Side-chain replacements in a nanobody directed at a Nocardioides transferase

The target was a Nocardioides protein of the 4'-phosphopantetheinyl transferase superfamily, possibly a single domain of it. The site centred on a largely nonpolar helical face, bordered by charged loops and a short strand.

Target sequence: MSLPLRELAHALLREELGARSVGRLCPRCGSAAHGRPYAVGATARVSISYATDLVAVAWAEGPVGIDVEDVGPPVDGRPRAEFSVAEALFKAGAEVPVAPLPLPPAYVGAVAGEQVSWRLAGLGARAGRSR

Starting nanobody: QVQLVESGGGLVQPGGSLRLSCVASGFTYNPPIFEEDGWFRQAPGKEREGLSRIGGPSGPYTSYSDSVKGRFTISRDNAKNTVYLQMNSLKPEDTAVYYCARFDINIVDLTVRLYWGQGTQVTVSS

Structure prediction before any mutation:
Amino acid sequence: MSLPLRELAHALLREELGARSVGRLCPRCGSAAHGRPYAVGATARVSISYATDLVAVAWAEGPVGIDVEDVGPPVDGRPRAEFSVAEALFKAGAEVPVAPLPLPPAYVGAVAGEQVSWRLAGLGARAGRSR
Amino acid sequence: QVQLVESGGGLVQPGGSLRLSCVASGFTYNPPIFEEDGWFRQAPGKEREGLSRIGGPSGPYTSYSDSVKGRFTISRDNAKNTVYLQMNSLKPEDTAVYYCARFDINIVDLTVRLYWGQGTQVTVSS
Repeated sequence: MSLPLRELAHALLREELGARSVGRLCPRCGSAAHGRPYAVGATARVSISYATDLVAVAWAEGPVGIDVEDVGPPVDGRPRAEFSVAEALFKAGAEVPVAPLPLPPAYVGAVAGEQVSWRLAGLGARAGRSR
Repeated sequence: QVQLVESGGGLVQPGGSLRLSCVASGFTYNPPIFEEDGWFRQAPGKEREGLSRIGGPSGPYTSYSDSVKGRFTISRDNAKNTVYLQMNSLKPEDTAVYYCARFDINIVDLTVRLYWGQGTQVTVSS
């Protein structure tokens, strides 16, 4: 039996950051029911992205974003690799470095952030680590 | 020089609607750079929050944050170099300064430039 991808992502973040839990925090209203991922008990910012059988997590002290996609036809004429770059940057919401992720052939993705760390989990990937 | 100018903010009652505009000027088509436009907002004492983005003329992909999905719609009029945010079913918690943004992304080396508008205030209050 495998854990759901969300539970794998949360376990990775607890392990890597020493976080007590992973929740969501809406920066507008403070609600835990929606909003971006938040690592309780850690100072790092986090980003999570899901594809079929794959989850990617990223963390950094500053703005951070990560996106993974299943390989497939272009989205509205734009290659999925370019879409992932744009999505990662949008999630970071800042002018930060962005780089393609070294993913298995079934996926494309990108990570955005200064001194960003990331990991993969799920049936579609071997666990990765940041440089 | 690239410039983004927002307009359309103001005071509205809960349940109301507003349409924000972001007019871009000074842009030159510059392959291999592609552009993504987006809307962000920031309430006092809060981090700036991404709301929605839209791809450039050749790839009008859209995406939305969960907090606004179903209530807000991003669109683009390429002839006018204008991006819109239609905001419906407004709530007091939507009160913030709204910013449009442009990401210019060089697809060859993945360098990025991020431009911001000046912001427009939206206040949702009885």

Residues are numbered sequentially along each chain, not by an antibody scheme. All structures and binding effects were computed rather than measured, and may be mistaken.

In the starting model, the binder's CDR1 lay against target R78, E82 and A86, while CDR2 reached V75, D76 and the helix from F83 to F90. CDR3 covered target V85, A86 and L89 and parts of the stretch from A94 to P100. Each round was compared with the reference, the best design up to that point, which at first was the starting nanobody.

1. R113P replaced a CDR3 arginine that only grazed target E95. The modelled interaction became much weaker, and the variant had no reliable bound position. So slight a contact hardly explained the loss; proline, which restricts the backbone and lacks an amide hydrogen, may have distorted the loop.

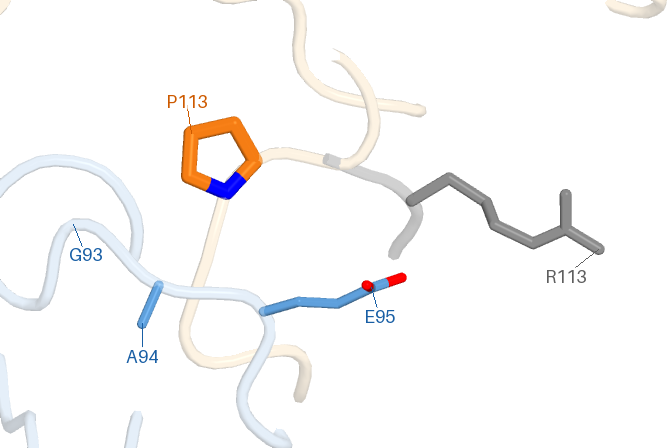
R113P laid onto the reference pose near target G93, A94 and E95, with the old side chain gray, the new one orange and target residues blue. Throughout, dashed lines are the polar contacts of just the one model drawn; the text counts only contacts that most of the models share.

2. L110G removed a CDR3 side chain that rested against target V85, V98, A99 and P100. Predicted affinity was lower. The pose was uncertain, but glycine presumably left this nonpolar patch uncovered and made the loop more flexible.

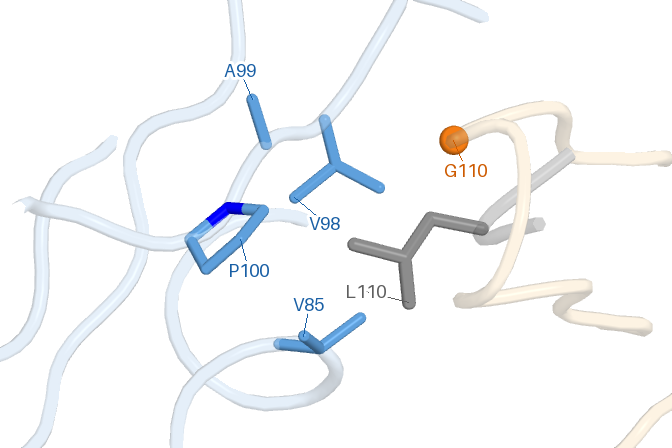
L110G beside target V85, V98, A99 and P100.

3. I105E put a carboxylate where a CDR3 isoleucine had met target A86 and L89. The replacement was predicted to be deleterious, and no dependable complex emerged. A charge there would probably have to shed water without gaining a polar partner.

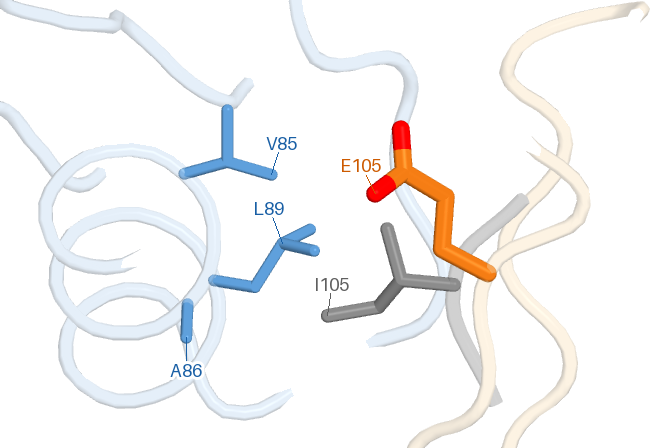
I105E superimposed on the reference pose, with target V85, A86 and L89.

4. F34L exchanged a CDR1 phenylalanine, in contact with target R78, E82 and A86, for leucine. The variant was predicted to bind much more tightly and became the reference. L34 still touched R78 and E82 but not A86. Elsewhere, binder R41 and E93 stopped packing against target R28, and binder R53 left target F83. These losses did not explain the gain, although a smaller side chain may have fitted more easily beside the helix.

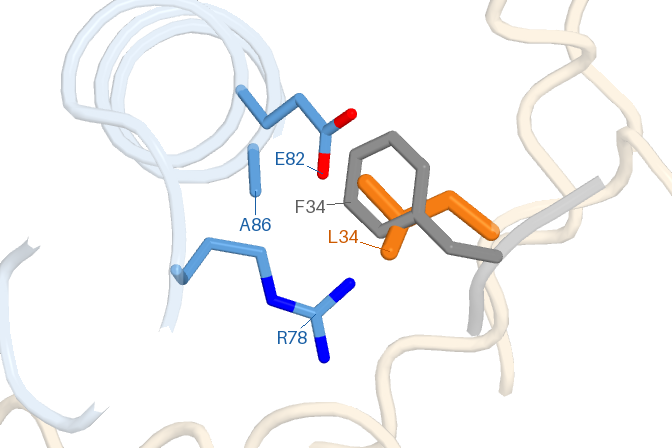
F34L with target R78, E82 and A86.

5. L110G was next made in the F34L background, where binder L110 touched target V85, V98 and A99. The modelled interaction weakened, so leucine stayed. G110 formed a main-chain hydrogen bond with the backbone of target V98, while binder R53 regained target F83 and binder I107 lost target E82. The hydrogen bond apparently could not make up for the missing nonpolar packing.

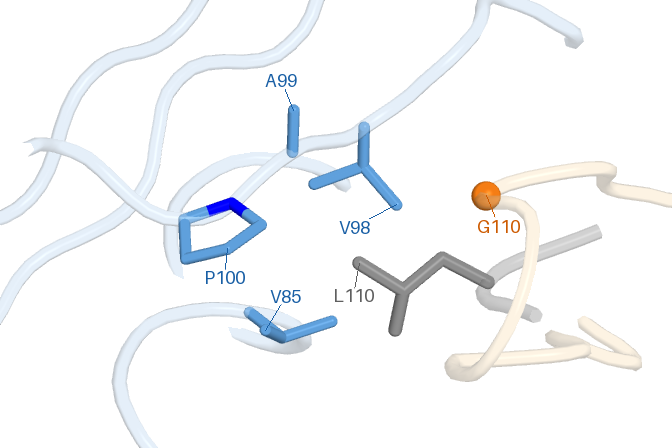
L110G against target V85 and V98 to P100.

6. E36D shortened a CDR1 glutamate that, in this reference, lay against target A86. The change was predicted to be neutral and was not kept. D36 formed a salt bridge with target R78, but binder R53 also came close to that arginine, so attraction and repulsion may have cancelled.

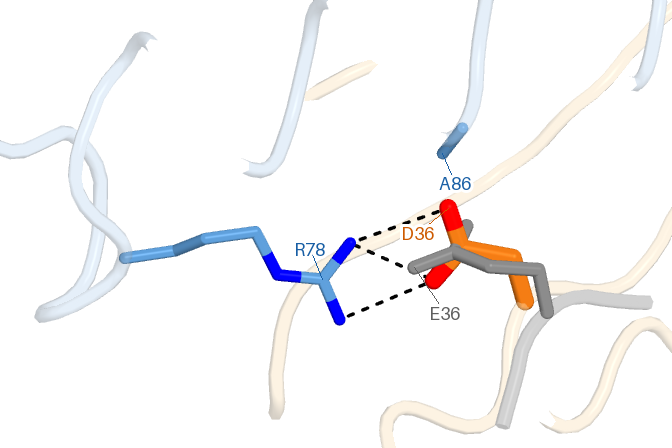
E36D near target R78 and A86.

7. I105M substituted methionine for the binder isoleucine, which now contacted target V85, A86 and L89. Predicted affinity was much lower, and the binding geometry was unresolved. Since methionine is also nonpolar, the compact, branched shape of isoleucine probably mattered as well as its hydrophobicity.

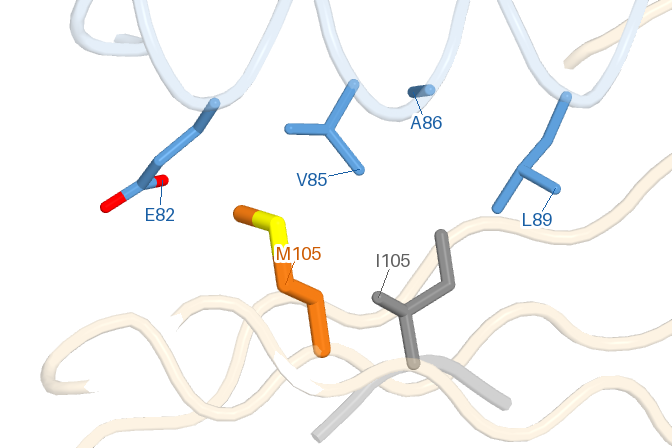
I105M with target E82, V85, A86 and L89.

8. L114D altered a CDR3 leucine that lay against target A94 and E95 and made a backbone hydrogen bond to E95. The variant was predicted to bind far more weakly and could not be placed with confidence. Aspartate likely gave up packing while bringing a negative charge close to the target glutamate.

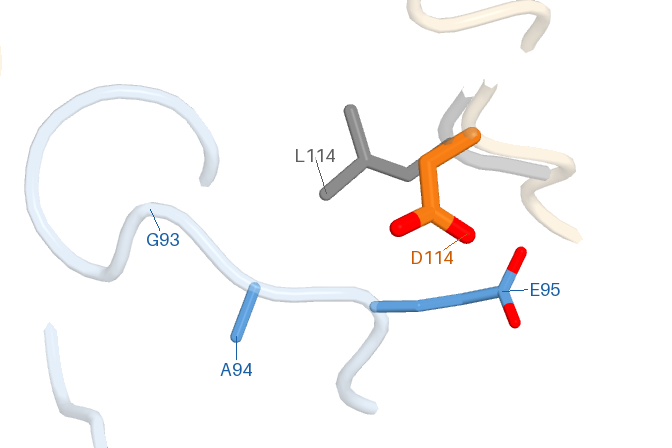
L114D overlaid on the reference pose beside target G93, A94 and E95.

9. I105Q introduced a neutral amide where the binder had covered target V85, A86 and L89. It was predicted to be strongly deleterious. No clear pose resulted, but even an uncharged polar group seemed ill suited to side chains that offer no hydrogen bonds.

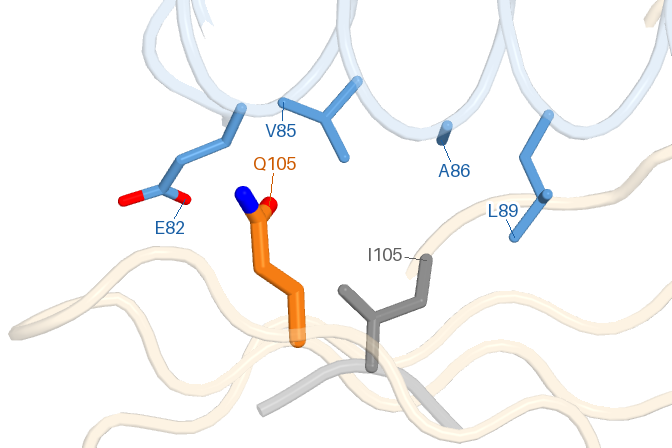
I105Q near target E82, V85, A86 and L89.

10. L114H set an imidazole ring in place of the binder leucine adjoining target A94 and E95. The modelled interaction grew much weaker, leaving no trustworthy contacts to inspect. Histidine is not acidic, so repulsion alone could not account for both results at this position; the shape and nonpolar surface of leucine were probably important.

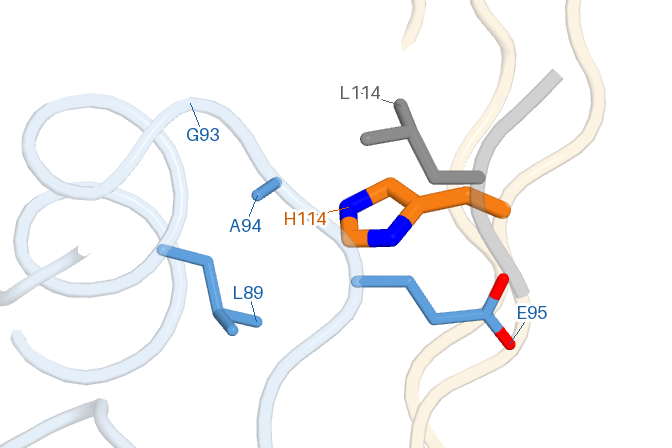
L114H with target L89, G93, A94 and E95.

11. I105R placed a long, cationic side chain at the binder position facing target V85, A86 and L89. Predicted affinity fell sharply, and the model settled on no convincing arrangement. Like the other replacements tried there, arginine presumably matched this small nonpolar surface less well than isoleucine.

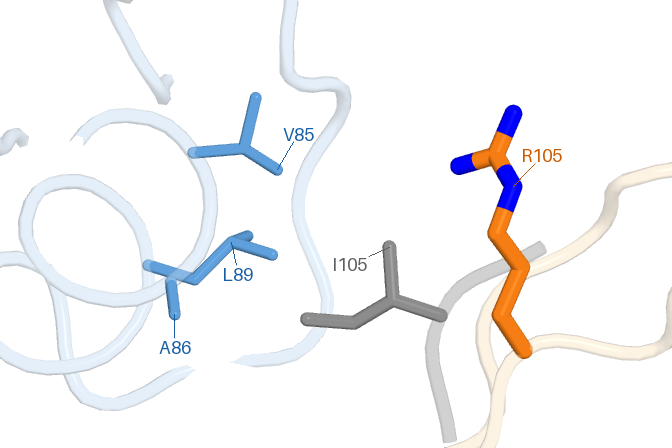
I105R laid onto the reference pose at target V85, A86 and L89.

12. T111P changed a CDR3 threonine that had no persistent contact with the target. Much weaker binding was predicted, with an ill-defined pose. Direct contacts offered no explanation, but proline may have disturbed the backbone that positioned binder L110 and V112.

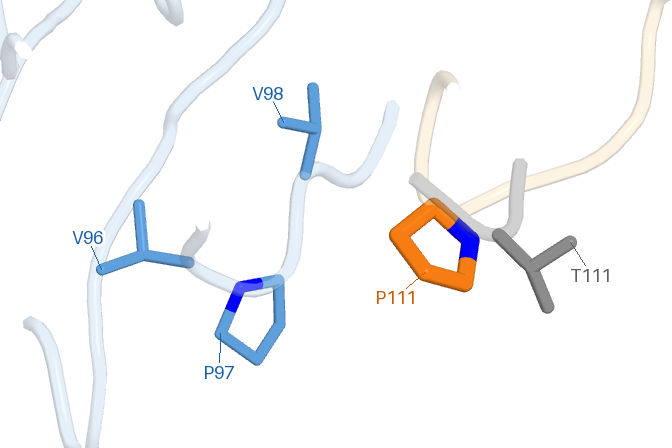
T111P near target V96, P97 and V98.

13. R113F replaced the CDR3 arginine, which in this reference formed a salt bridge with target E95. The replacement was predicted to be highly deleterious, and the bound orientation was uncertain. Loss of the ion pair may have contributed. However, proline had also been costly when the contact was marginal, suggesting that arginine supported the loop's conformation too.

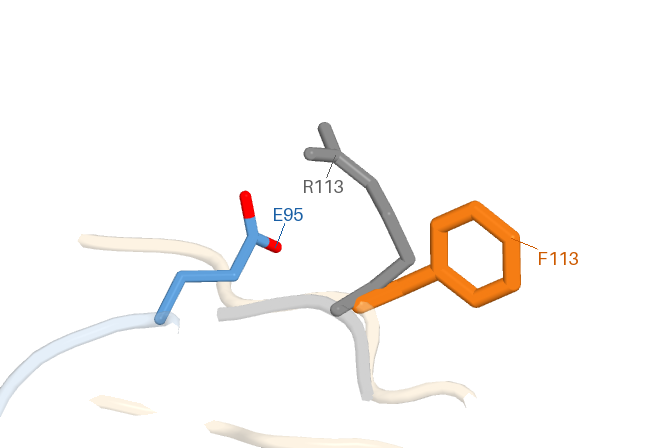
R113F superimposed on the reference pose next to target E95.

14. V112F enlarged a CDR3 valine that sat against target L89. The modelled interaction was far weaker. No reliable structure showed why, but the aromatic ring probably crowded a spot where binder F103 and I105 also converged on that leucine.

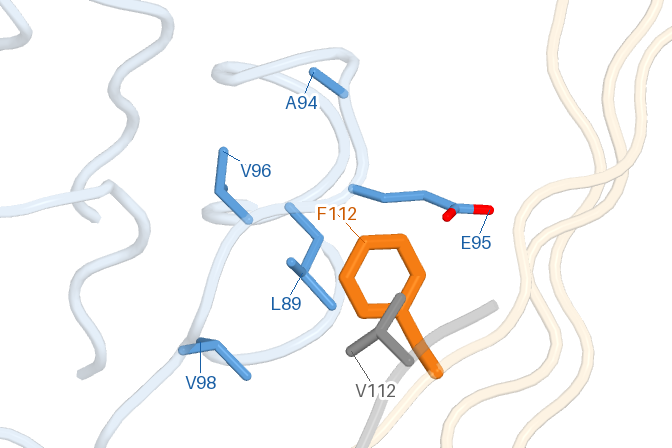
V112F among target L89, A94, E95, V96 and V98.

15. P60S exchanged a CDR2 proline, in light contact with target D76, for serine. Predicted affinity was higher, and the replacement joined F34L in the reference. S60 packed against target D76, as did binder P57. Binder K46 reached target H34 and binder R53 hydrogen-bonded to the backbone of target F83, while binder I105 lost target V85. Releasing the proline's constraint may have let CDR2 settle around the aspartate.

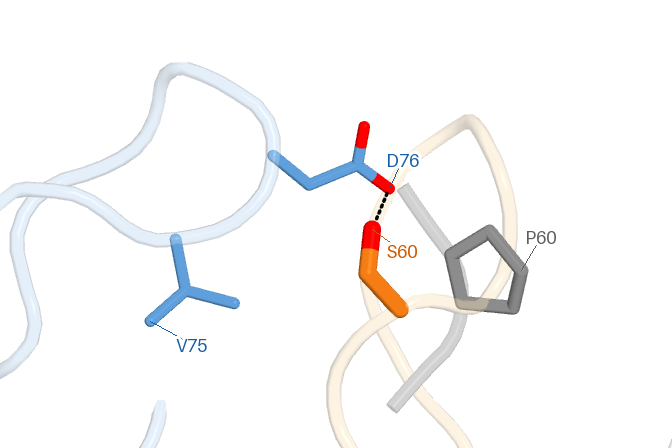
P60S beside target V75 and D76.

16. E36I put a branched, nonpolar side chain in place of the CDR1 glutamate touching target A86. It was predicted to be beneficial and was retained. I36 contacted both A86 and F83 of the target, and binder L34 also reached F83. Binder Y61 gained packing and a hydrogen bond with target E87, whereas binder R53 lost its hydrogen bond to F83 and its packing against A86 and E87. Since swapping one acid for another had changed little, the gain plausibly came from covering the helix with hydrocarbon instead of charge.

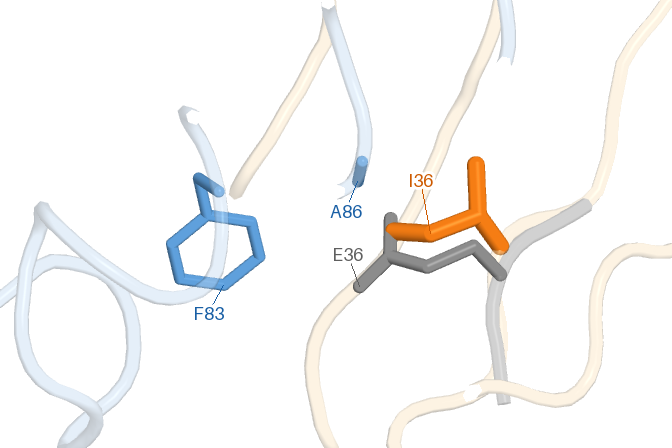
E36I against target F83 and A86.

The best design overall was F34L+P60S+E36I. It was predicted to bind much more tightly than the starting nanobody, and its interface was modelled with confidence.

Final nanobody: QVQLVESGGGLVQPGGSLRLSCVASGFTYNPPILEIDGWFRQAPGKEREGLSRIGGPSGSYTSYSDSVKGRFTISRDNAKNTVYLQMNSLKPEDTAVYYCARFDINIVDLTVRLYWGQGTQVTVSS

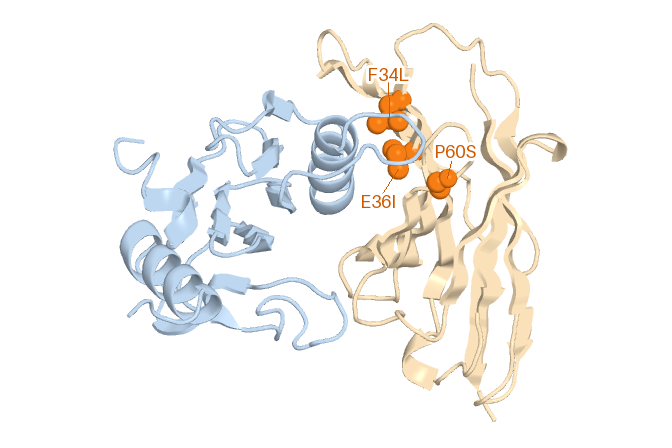
The whole final complex, with the target pale blue, the binder pale orange and the side chains that differ from the start as orange spheres.

The predictions favored compact aliphatic side chains over the target helix: leucine rather than phenylalanine at binder position 34, isoleucine rather than an acid at 36, isoleucine at 105 and valine at 112. They also favored leucine at 110, against target V85 and V98, and at 114, against target A94 and E95.

At the polar margins, the models preferred binder R113 near target E95 and serine over proline at binder position 60. In the final complex, binder S58, G59 and S60 hydrogen-bonded to target D76, while binder R53, Y61 and S63 engaged target E87 and binder F40 and F103 covered target F90; of these positions, only 60 was varied. The predictions argued against proline at binder positions 111 and 113, aromatic rings at 112 and 113, glycine at 110, polar or charged groups at 105 and 114, and even the nonpolar but longer methionine at 105.